Researcher: The target is the SH2 domain of human cytoplasmic protein NCK2: WYYGNVTRHQAECALNERGVEGDFLIRDSESSPSDFSVSLKASGKNKHFKVQLVDNVYCIGQRRFHTMDELVEHYKKAPIFTSEHGEKLYLVRALQ

The starting antibody Fv, numbered sequentially along each chain, is: VH: QVQLVQSGAEVKKPGASVKVSCKASGYTDTKYTTEWVRQAPRQGLEWMGEILVSTGNIRLNQKFKDRVTMTRDTSTSTVYMELSSLRSEDTAVYYCARISPKTDEEYWGQGTLVTVSS VL: DIVMTQTPLSLSVTPGQPASISCRSSQSKSDFDAHFNGYWYLHKPGQPPQLLIYELSNRASGVPDRFSGSGSGTDFTLKISRVEAEDVGVYYCMQFFFISKTFGGGTKVEIK

Here is the predicted structure of the unmutated complex.
């Protein structure tokens, strides 16, 4: 799932070309070189979530993970996004 | 079962410092954060900051950055929050909380009343 | 600075009747997808705060299903379908940006 230094635009193109809802990728943050972004294919607008890496701890919202794999496995089981209409999105599958 | 026990109530004069302890029991992993939240009389909750116990790294509400320090002693599973240059408006109940890294579980200490009076 | 505005400030409810508490954030959506970012706490007298709802709509462990959360990152709501005597206390919304957390001003819920 790690796509390295691909940009937000490149991630959008890849998700729109090859992805279905729930497909995701992890990329380096453009604005904060040591941080990451989770890019998620959605039926409407794709979603992007910032992950801060602080002293080898991955921080997303209130959650703290010791590896990115733990973060991904958590959001396969818990929604990473809930719309104002109650739609829930999960990290289903790494973009192929 | 995780339990957080805080140090007892304190009375301080303006300009002094206070150091509140928060001891965790029933827990074997140091890879968690301890959060600090206070509530002044007839006021709402106010987040003060956090410490990542494994590294000692802290992140503070900017309101407190010049007056708050947080430290830990991993050998006793204890976190400390120290607030300096106390003012009367610092009179509050101070809570520690531990956020589970895996679940929605949060564990809270019983609270520590700090009274700042002349 | 983020300002979290809760409405109403207080609520007096007949047992068994519904209650609804709203939270509005001054935070802009433009920097991040904040839609998974909304929390509700209940603070009862003599007890520490208790997490009720995390990430807009997920109930914390042990929280009764009469509590539900909905909305968006800037406007989100806690609903109690049937208020019980044990639900008395002050309800706080909370939101974060990156690591920093801000609580709302609180909504006091009482039984009428």
């Amino acid at each position: 799932w790690y796509y390295g230094n691909v940009t937000r635009h490149q991630a959008e193109c890849a998700l729109n070309e090859r992805g279905v809802e729930g497909d995701f990728l992890i990329r380096d943050s453009e604005s904060s070189p040591s941080d990451f972004s989770v890019s998620l294919k959605a039926s409407g607008k794709n979603k992007h979530f910032k992950v801060q890496l602080v002293d080898n701890v991955y921080c997303i919202g209130q959650r703290r993970f010791h590896t990115m794999d733990e973060l991904v496995e958590h959001y396969k089981k818990a929604p990473i996004f809930t719309s104002e209409h109650g739609e829930k999105l999960y990290l289903v599958r790494a973009l192929q | 079962q995780v339990q957080l026990v805080q140090s007892g109530a304190e009375v301080k004069k303006p300009g002094a410092s206070v150091k509140v302890s928060c001891k965790a029991s029933g827990y074997t992993d140091t890879k968690y954060t301890t959060e600090w939240v206070r509530q002044a009389p007839r006021q709402g909750l106010e987040w003060m900051g956090e410490i990542l116990v494994s590294t000692g790294n802290i992140r503070l509400n900017q309101k407190f950055k010049d007056r708050v320090t947080m430290t830990r002693d991993t050998s006793t599973s204890t976190v400390y929050m120290e607030l300096s240059s106390l003012r009367s408006e610092d009179t509050a109940v101070y809570y520690c909380a531990r956020i589970s890294p895996k679940t929605d579980e949060e564990y809270w200490g019983q609270g520590t009343l700090v009274t700042v009076s002349s | 600075d983020i300002v979290m505005t809760q409405t109403p400030l207080s609520l007096s409810v007949t047992p068994g009747q519904p209650a609804s508490i709203s939270c509005r954030s001054s935070q802009s959506k433009s920097d991040f997808d904040a839609h998974f970012n909304g929390y509700w706490y209940l603070h009862k007298p003599g007890q520490p705060p208790q997490l009720l709802i995390y990430e807009l709509s997920n109930r914390a462990s042990g929280v009764p299903d009469r509590f539900s959360g909905s909305g968006s990152g800037t406007d989100f709501t806690l609903k109690i379908s049937r208020v019980e005597a044990e639900d008395v206390g002050v309800y706080y919304c909370m939101q974060f940006f990156f690591i920093s957390k801000t609580f709302g001003g609180g909504t006091k819920v009482e039984i009428k």

Modeller: Every structure and every effect on binding discussed here is computed rather than measured.

Researcher: The first step is heavy-chain D104→L, in CDR-H3. What does it do?

Modeller: It is predicted to improve binding. The aspartate only grazes target R63, whereas leucine packs against both Q62 and R63. That suggests the spot suits a nonpolar group lying along the carbon stems of those side chains better than a negative charge. Hydrogen bonds also appear elsewhere, including one from light-chain D33 to the backbone of target H48. This design becomes the template, the best so far, on which subsequent mutations are made.

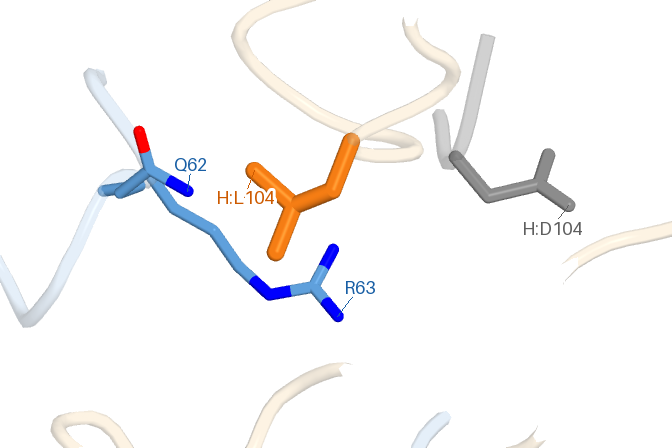
Heavy-chain D104→L beside target Q62 and R63, with the old side chain in gray, the new one in orange and target residues in blue. Only one of the repeated predictions is pictured each time, with dashes for its possible hydrogen bonds; some don't hold up in repeat predictions, and the text doesn't count them.

Researcher: What about light-chain F32→Y, in CDR-L1?

Modeller: Predicted binding is essentially unchanged, so the template keeps phenylalanine. Both rings rest on target H48, F49 and K50, and tyrosine adds hydrogen bonds to target S29 and S37. Those bonds may only repay the cost of taking the hydroxyl out of water.

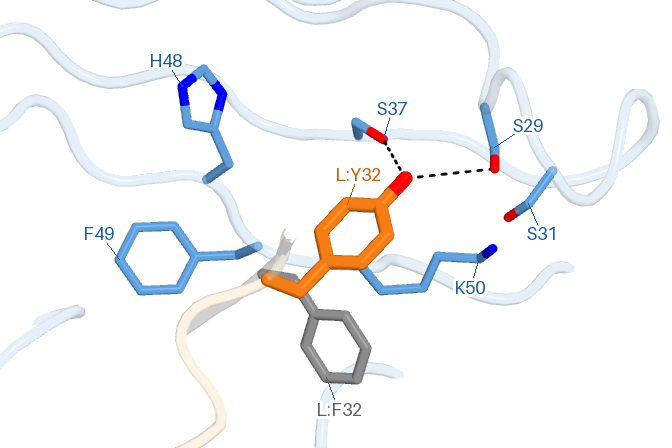
Light-chain F32→Y with target S29, S37, H48, F49 and K50.

Researcher: And light-chain F96→N, in CDR-L3?

Modeller: The modelled interaction is about as strong as before, and the mutation is not kept. Asparagine stays against target G61 and Q62, as the ring does, and adds a hydrogen bond to the G61 backbone. The polar bond may roughly offset the lost aromatic surface, though contacts elsewhere change too.

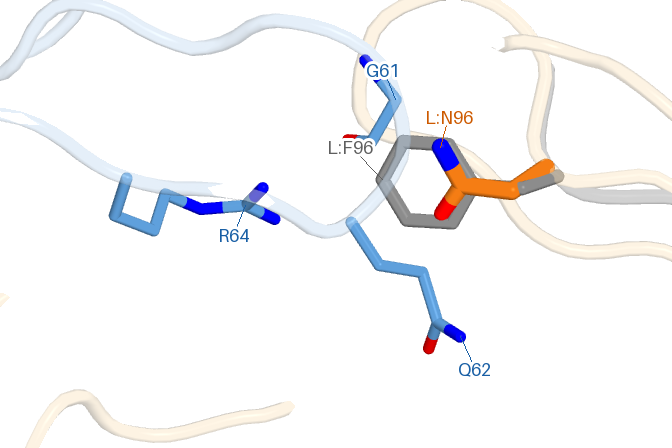
Light-chain F96→N with target G61, Q62 and R64.

Researcher: How does light-chain F36→L, in CDR-L1, fare?

Modeller: It is predicted to stabilize the complex, and it joins the template. Phenylalanine lies against target I60, G61 and I80, while leucine keeps the isoleucines and leaves G61. No new contact explains the gain. A smaller aliphatic side chain may simply fit this hydrophobic patch with less strain.

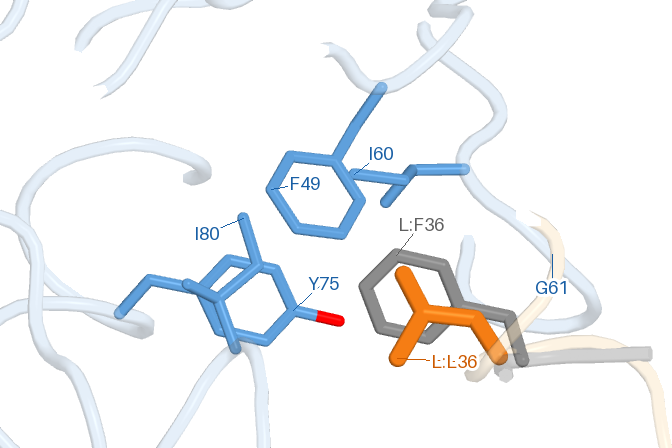
Light-chain F36→L with target F49, I60, G61, Y75 and I80.

Researcher: What happens with heavy-chain N57→S, in CDR-H2?

Modeller: Expected affinity stays level. Asparagine packs against target D55, and serine hydrogen-bonds to it instead, apparently an even trade. The template retains asparagine.

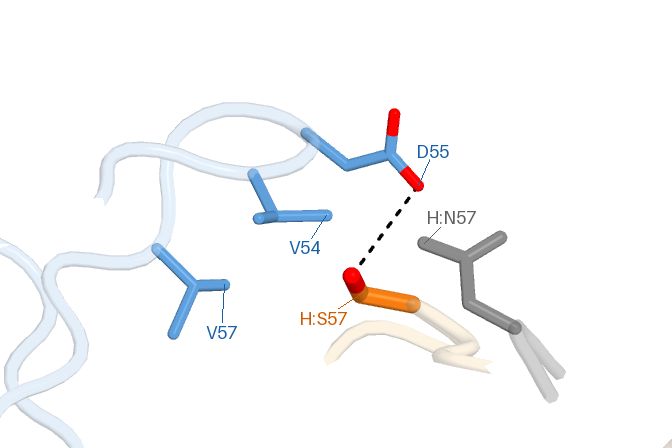
Heavy-chain N57→S with target V54, D55 and V57.

Researcher: In the same loop, what does heavy-chain E50→Y do?

Modeller: It makes no appreciable difference to predicted binding, so glutamate stays. Its salt bridge with target R64 gives way to a hydrogen bond from tyrosine. Meanwhile, heavy-chain R59 leaves the like-charged R64 and pairs with target D55, which may compensate.

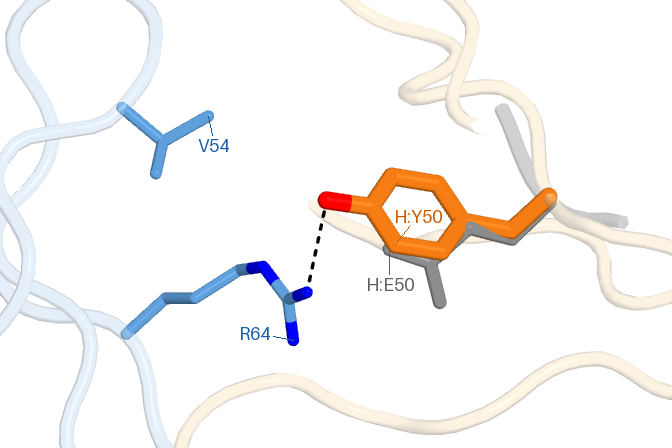
Heavy-chain E50→Y with target V54 and R64.

Researcher: The next step combines heavy-chain I99→L in CDR-H3 with light-chain F32→H and D33→T in CDR-L1. What is the result?

Modeller: Together they are predicted to impair binding, and none is kept. Heavy-chain L99 packs against target Q62, which isoleucine only brushes. In the template, light-chain D33 rests on target K47 and F49 and hydrogen-bonds to the H48 backbone. Now light-chain H32 takes that role, giving up the phenylalanine's contact with target K50, and light-chain T33 moves over to K50. Light-chain L36 also loses target I80. The rearranged loop may be the cost, but no single mutation can be blamed.

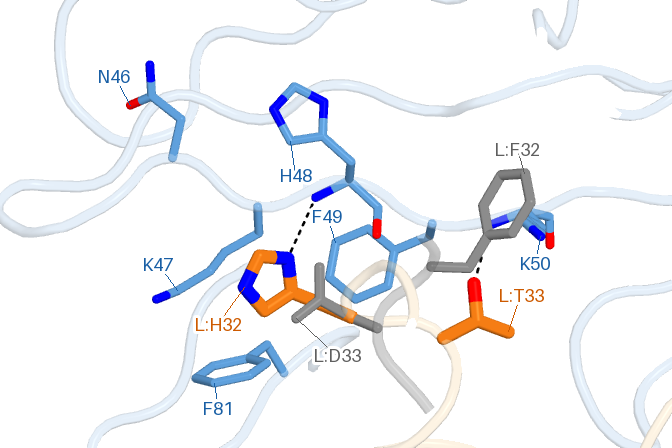
Light-chain F32→H and D33→T, with the old binder laid onto the new pose, beside target K47, H48, F49, K50 and F81.

Researcher: What about light-chain D33→S on its own?

Modeller: The modelled interaction gets weaker, so the template keeps aspartate. Serine only skims target H48, F49 and K50, losing both the packing and the hydrogen bonds to the H48 backbone. Serine could in principle make the same main-chain pairing, so aspartate probably helps hold the loop against this target strand, perhaps aided by the nearby lysines. That would also fit the threonine result.

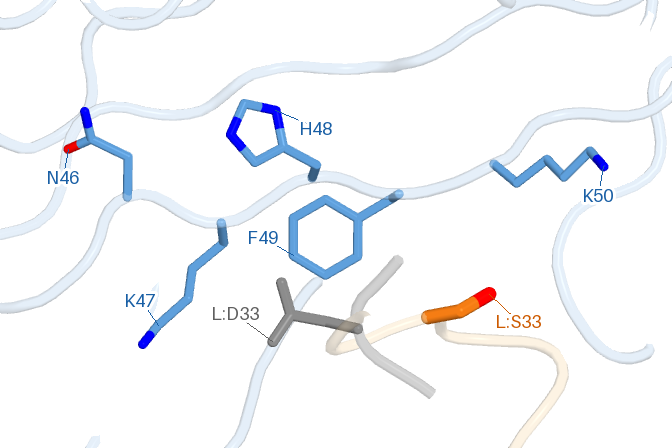
Light-chain D33→S with target N46, K47, H48, F49 and K50.

Researcher: And its neighbour, light-chain A34→D?

Modeller: That is expected to enhance affinity slightly, and it enters the template. Neither alanine nor aspartate touches the target consistently here, so the contacts do not explain the gain.

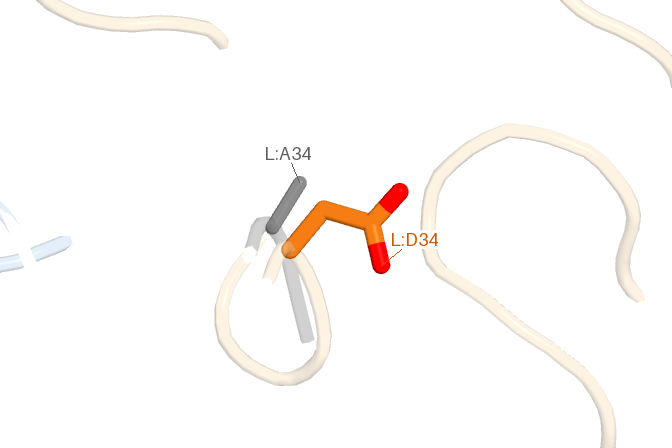
Light-chain A34→D, with no target residue near enough to be drawn.

Researcher: Back in CDR-L3, what does light-chain F96→A do?

Modeller: The complex is predicted to be about equally stable, and phenylalanine remains. Alanine hardly reaches target G61 and Q62, where the ring packs. Taken with the asparagine result, this suggests the ring is dispensable, although a new salt bridge between heavy-chain K31 and target E70 could be masking a loss.

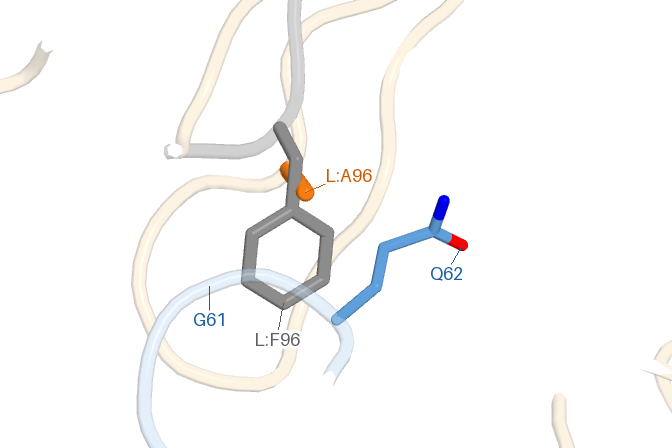
Light-chain F96→A with target G61 and Q62.

Researcher: How about light-chain H35→N, in CDR-L1?

Modeller: The modelled interaction gets slightly stronger, and the mutation is carried forward. Asparagine preserves the histidine's packing against target F81 and adds a hydrogen bond to the backbone of target T82. An amide is well suited to bonding with exposed backbone, which may account for the small gain, though other contacts shift as well.

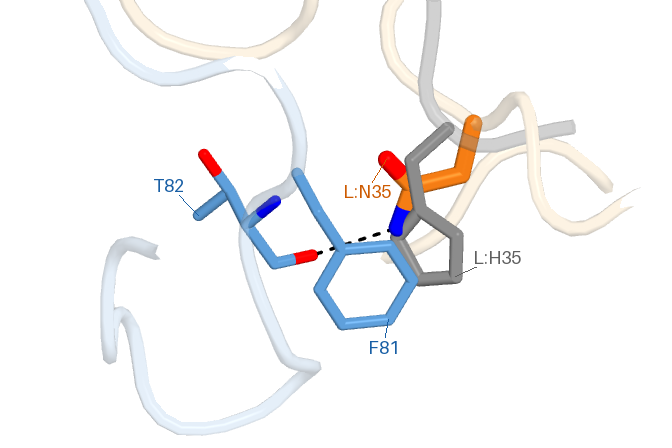
Light-chain H35→N with target F81 and T82.

Researcher: What comes of light-chain L36→W?

Modeller: It is predicted to destabilize the complex, so leucine stays. In the current template, leucine sits against target I80 and F81. Tryptophan gives up both and lies on G61 instead. Phenylalanine also touches G61 and also does less well than leucine, so bulky aromatics seem a poor fit here.

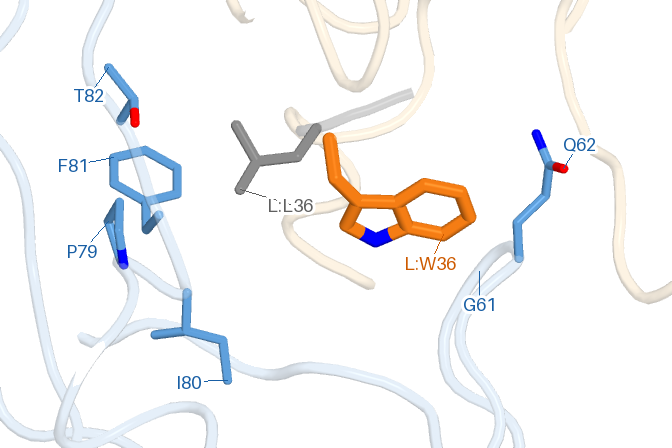
Light-chain L36→W with target G61, Q62, I80 and F81.

Researcher: Next come heavy-chain K31→Q, R59→Y and L104→Y, in CDR-H1, CDR-H2 and CDR-H3 respectively. What do they do together?

Modeller: They are expected to reduce affinity greatly, and the template is unchanged. Beforehand, heavy-chain K31 packs against and hydrogen-bonds to target H66, heavy-chain R59 sits near the like-charged target R64, and heavy-chain L104 lies on target Q62 and R63. The mutant cannot be placed reliably on the target, so its contacts are unknown. Tyrosine might be too large for the leucine's site, but any of the mutations could be responsible.

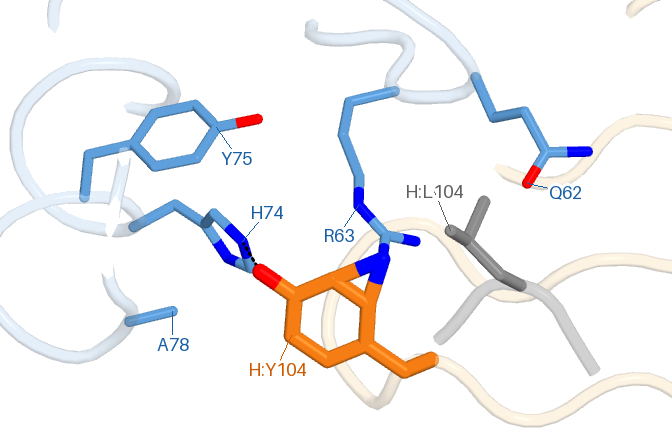
Heavy-chain L104→Y with target Q62, R63, H74, Y75 and A78.

Researcher: What about heavy-chain T33→Y in CDR-H1 and S54→D in CDR-H2, together with light-chain F32→D?

Modeller: The combination is predicted to improve binding and becomes the template. Heavy-chain T33 and S54 have no lasting contact with the target. In their place, Y33 hydrogen-bonds to the backbone of target Q62 and packs against R64, while heavy-chain D54 hydrogen-bonds to target H66.

Light-chain D32 gives up the ring's packing on target H48 and F49 but keeps K50, hydrogen-bonds to S29 and S37, and forms a salt bridge with R27. Tyrosine reaches the same serines without a predicted benefit, so the charge may be what matters. However, the mutations come together, and none can take the credit alone. The pose also shifts, with light-chain D34 now pairing with the backbone of target H48.

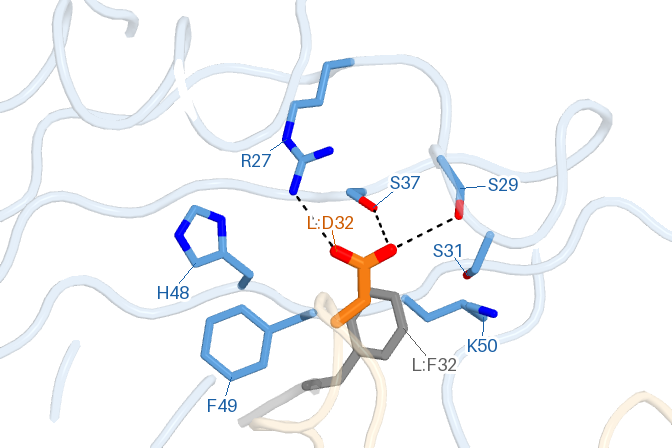
Light-chain F32→D with target R27, S29, S37, H48, F49 and K50.

Researcher: Which design is best overall?

Modeller: The template from that last step, which has a confidently modelled interface and is predicted to bind far better than the starting design. It carries heavy-chain T33→Y, S54→D and D104→L, and light-chain F32→D, A34→D, H35→N and F36→L.

Its sequence is: VH: QVQLVQSGAEVKKPGASVKVSCKASGYTDTKYYTEWVRQAPRQGLEWMGEILVDTGNIRLNQKFKDRVTMTRDTSTSTVYMELSSLRSEDTAVYYCARISPKTLEEYWGQGTLVTVSS VL: DIVMTQTPLSLSVTPGQPASISCRSSQSKSDDDDNLNGYWYLHKPGQPPQLLIYELSNRASGVPDRFSGSGSGTDFTLKISRVEAEDVGVYYCMQFFFISKTFGGGTKVEIK

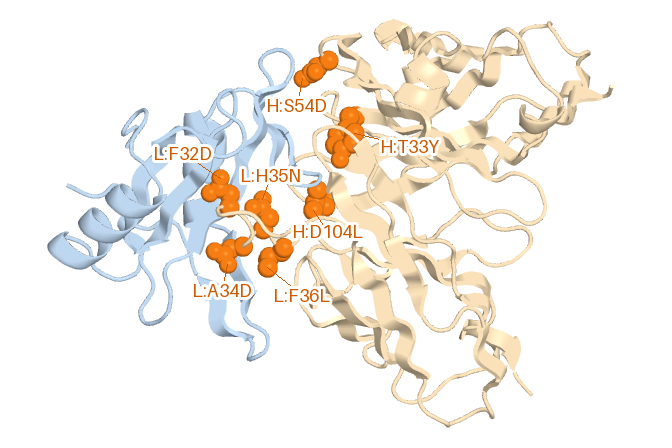
The whole final complex, with the target in pale blue, the binder in pale orange and side chains that differ from the start as orange spheres.

Researcher: So what does this target want from a binder?

Modeller: The predictions favor engaging two regions. Along target Q62 to H66, they favor leucine over aspartate at heavy-chain 104, next to the backbone hydrogen bonds made by heavy-chain P101 and K102. Heavy-chain E50 and light-chain E55 supply acidic partners for target R64 and R63 respectively, although tyrosine does about as well at heavy-chain 50.

In the other region, they favor a polar, acidic CDR-L1 paired with the target strand around H48, with aspartates at light-chain 33 and 34 and asparagine at 35. Light-chain 36 suits a medium-sized aliphatic side chain near target I80 and F81. As a set, they also favor tyrosine at heavy-chain 33, aspartate at heavy-chain 54, and a carboxylate at light-chain 32 facing target R27, S29 and S37.

They argue against large aromatics at light-chain 36, serine at light-chain 33, and the combinations containing light-chain D33→T or heavy-chain L104→Y. Light-chain 96 and heavy-chain 57 tolerate the substitutions tried but gain nothing, so a new hydrogen bond alone is no assurance of better predicted binding.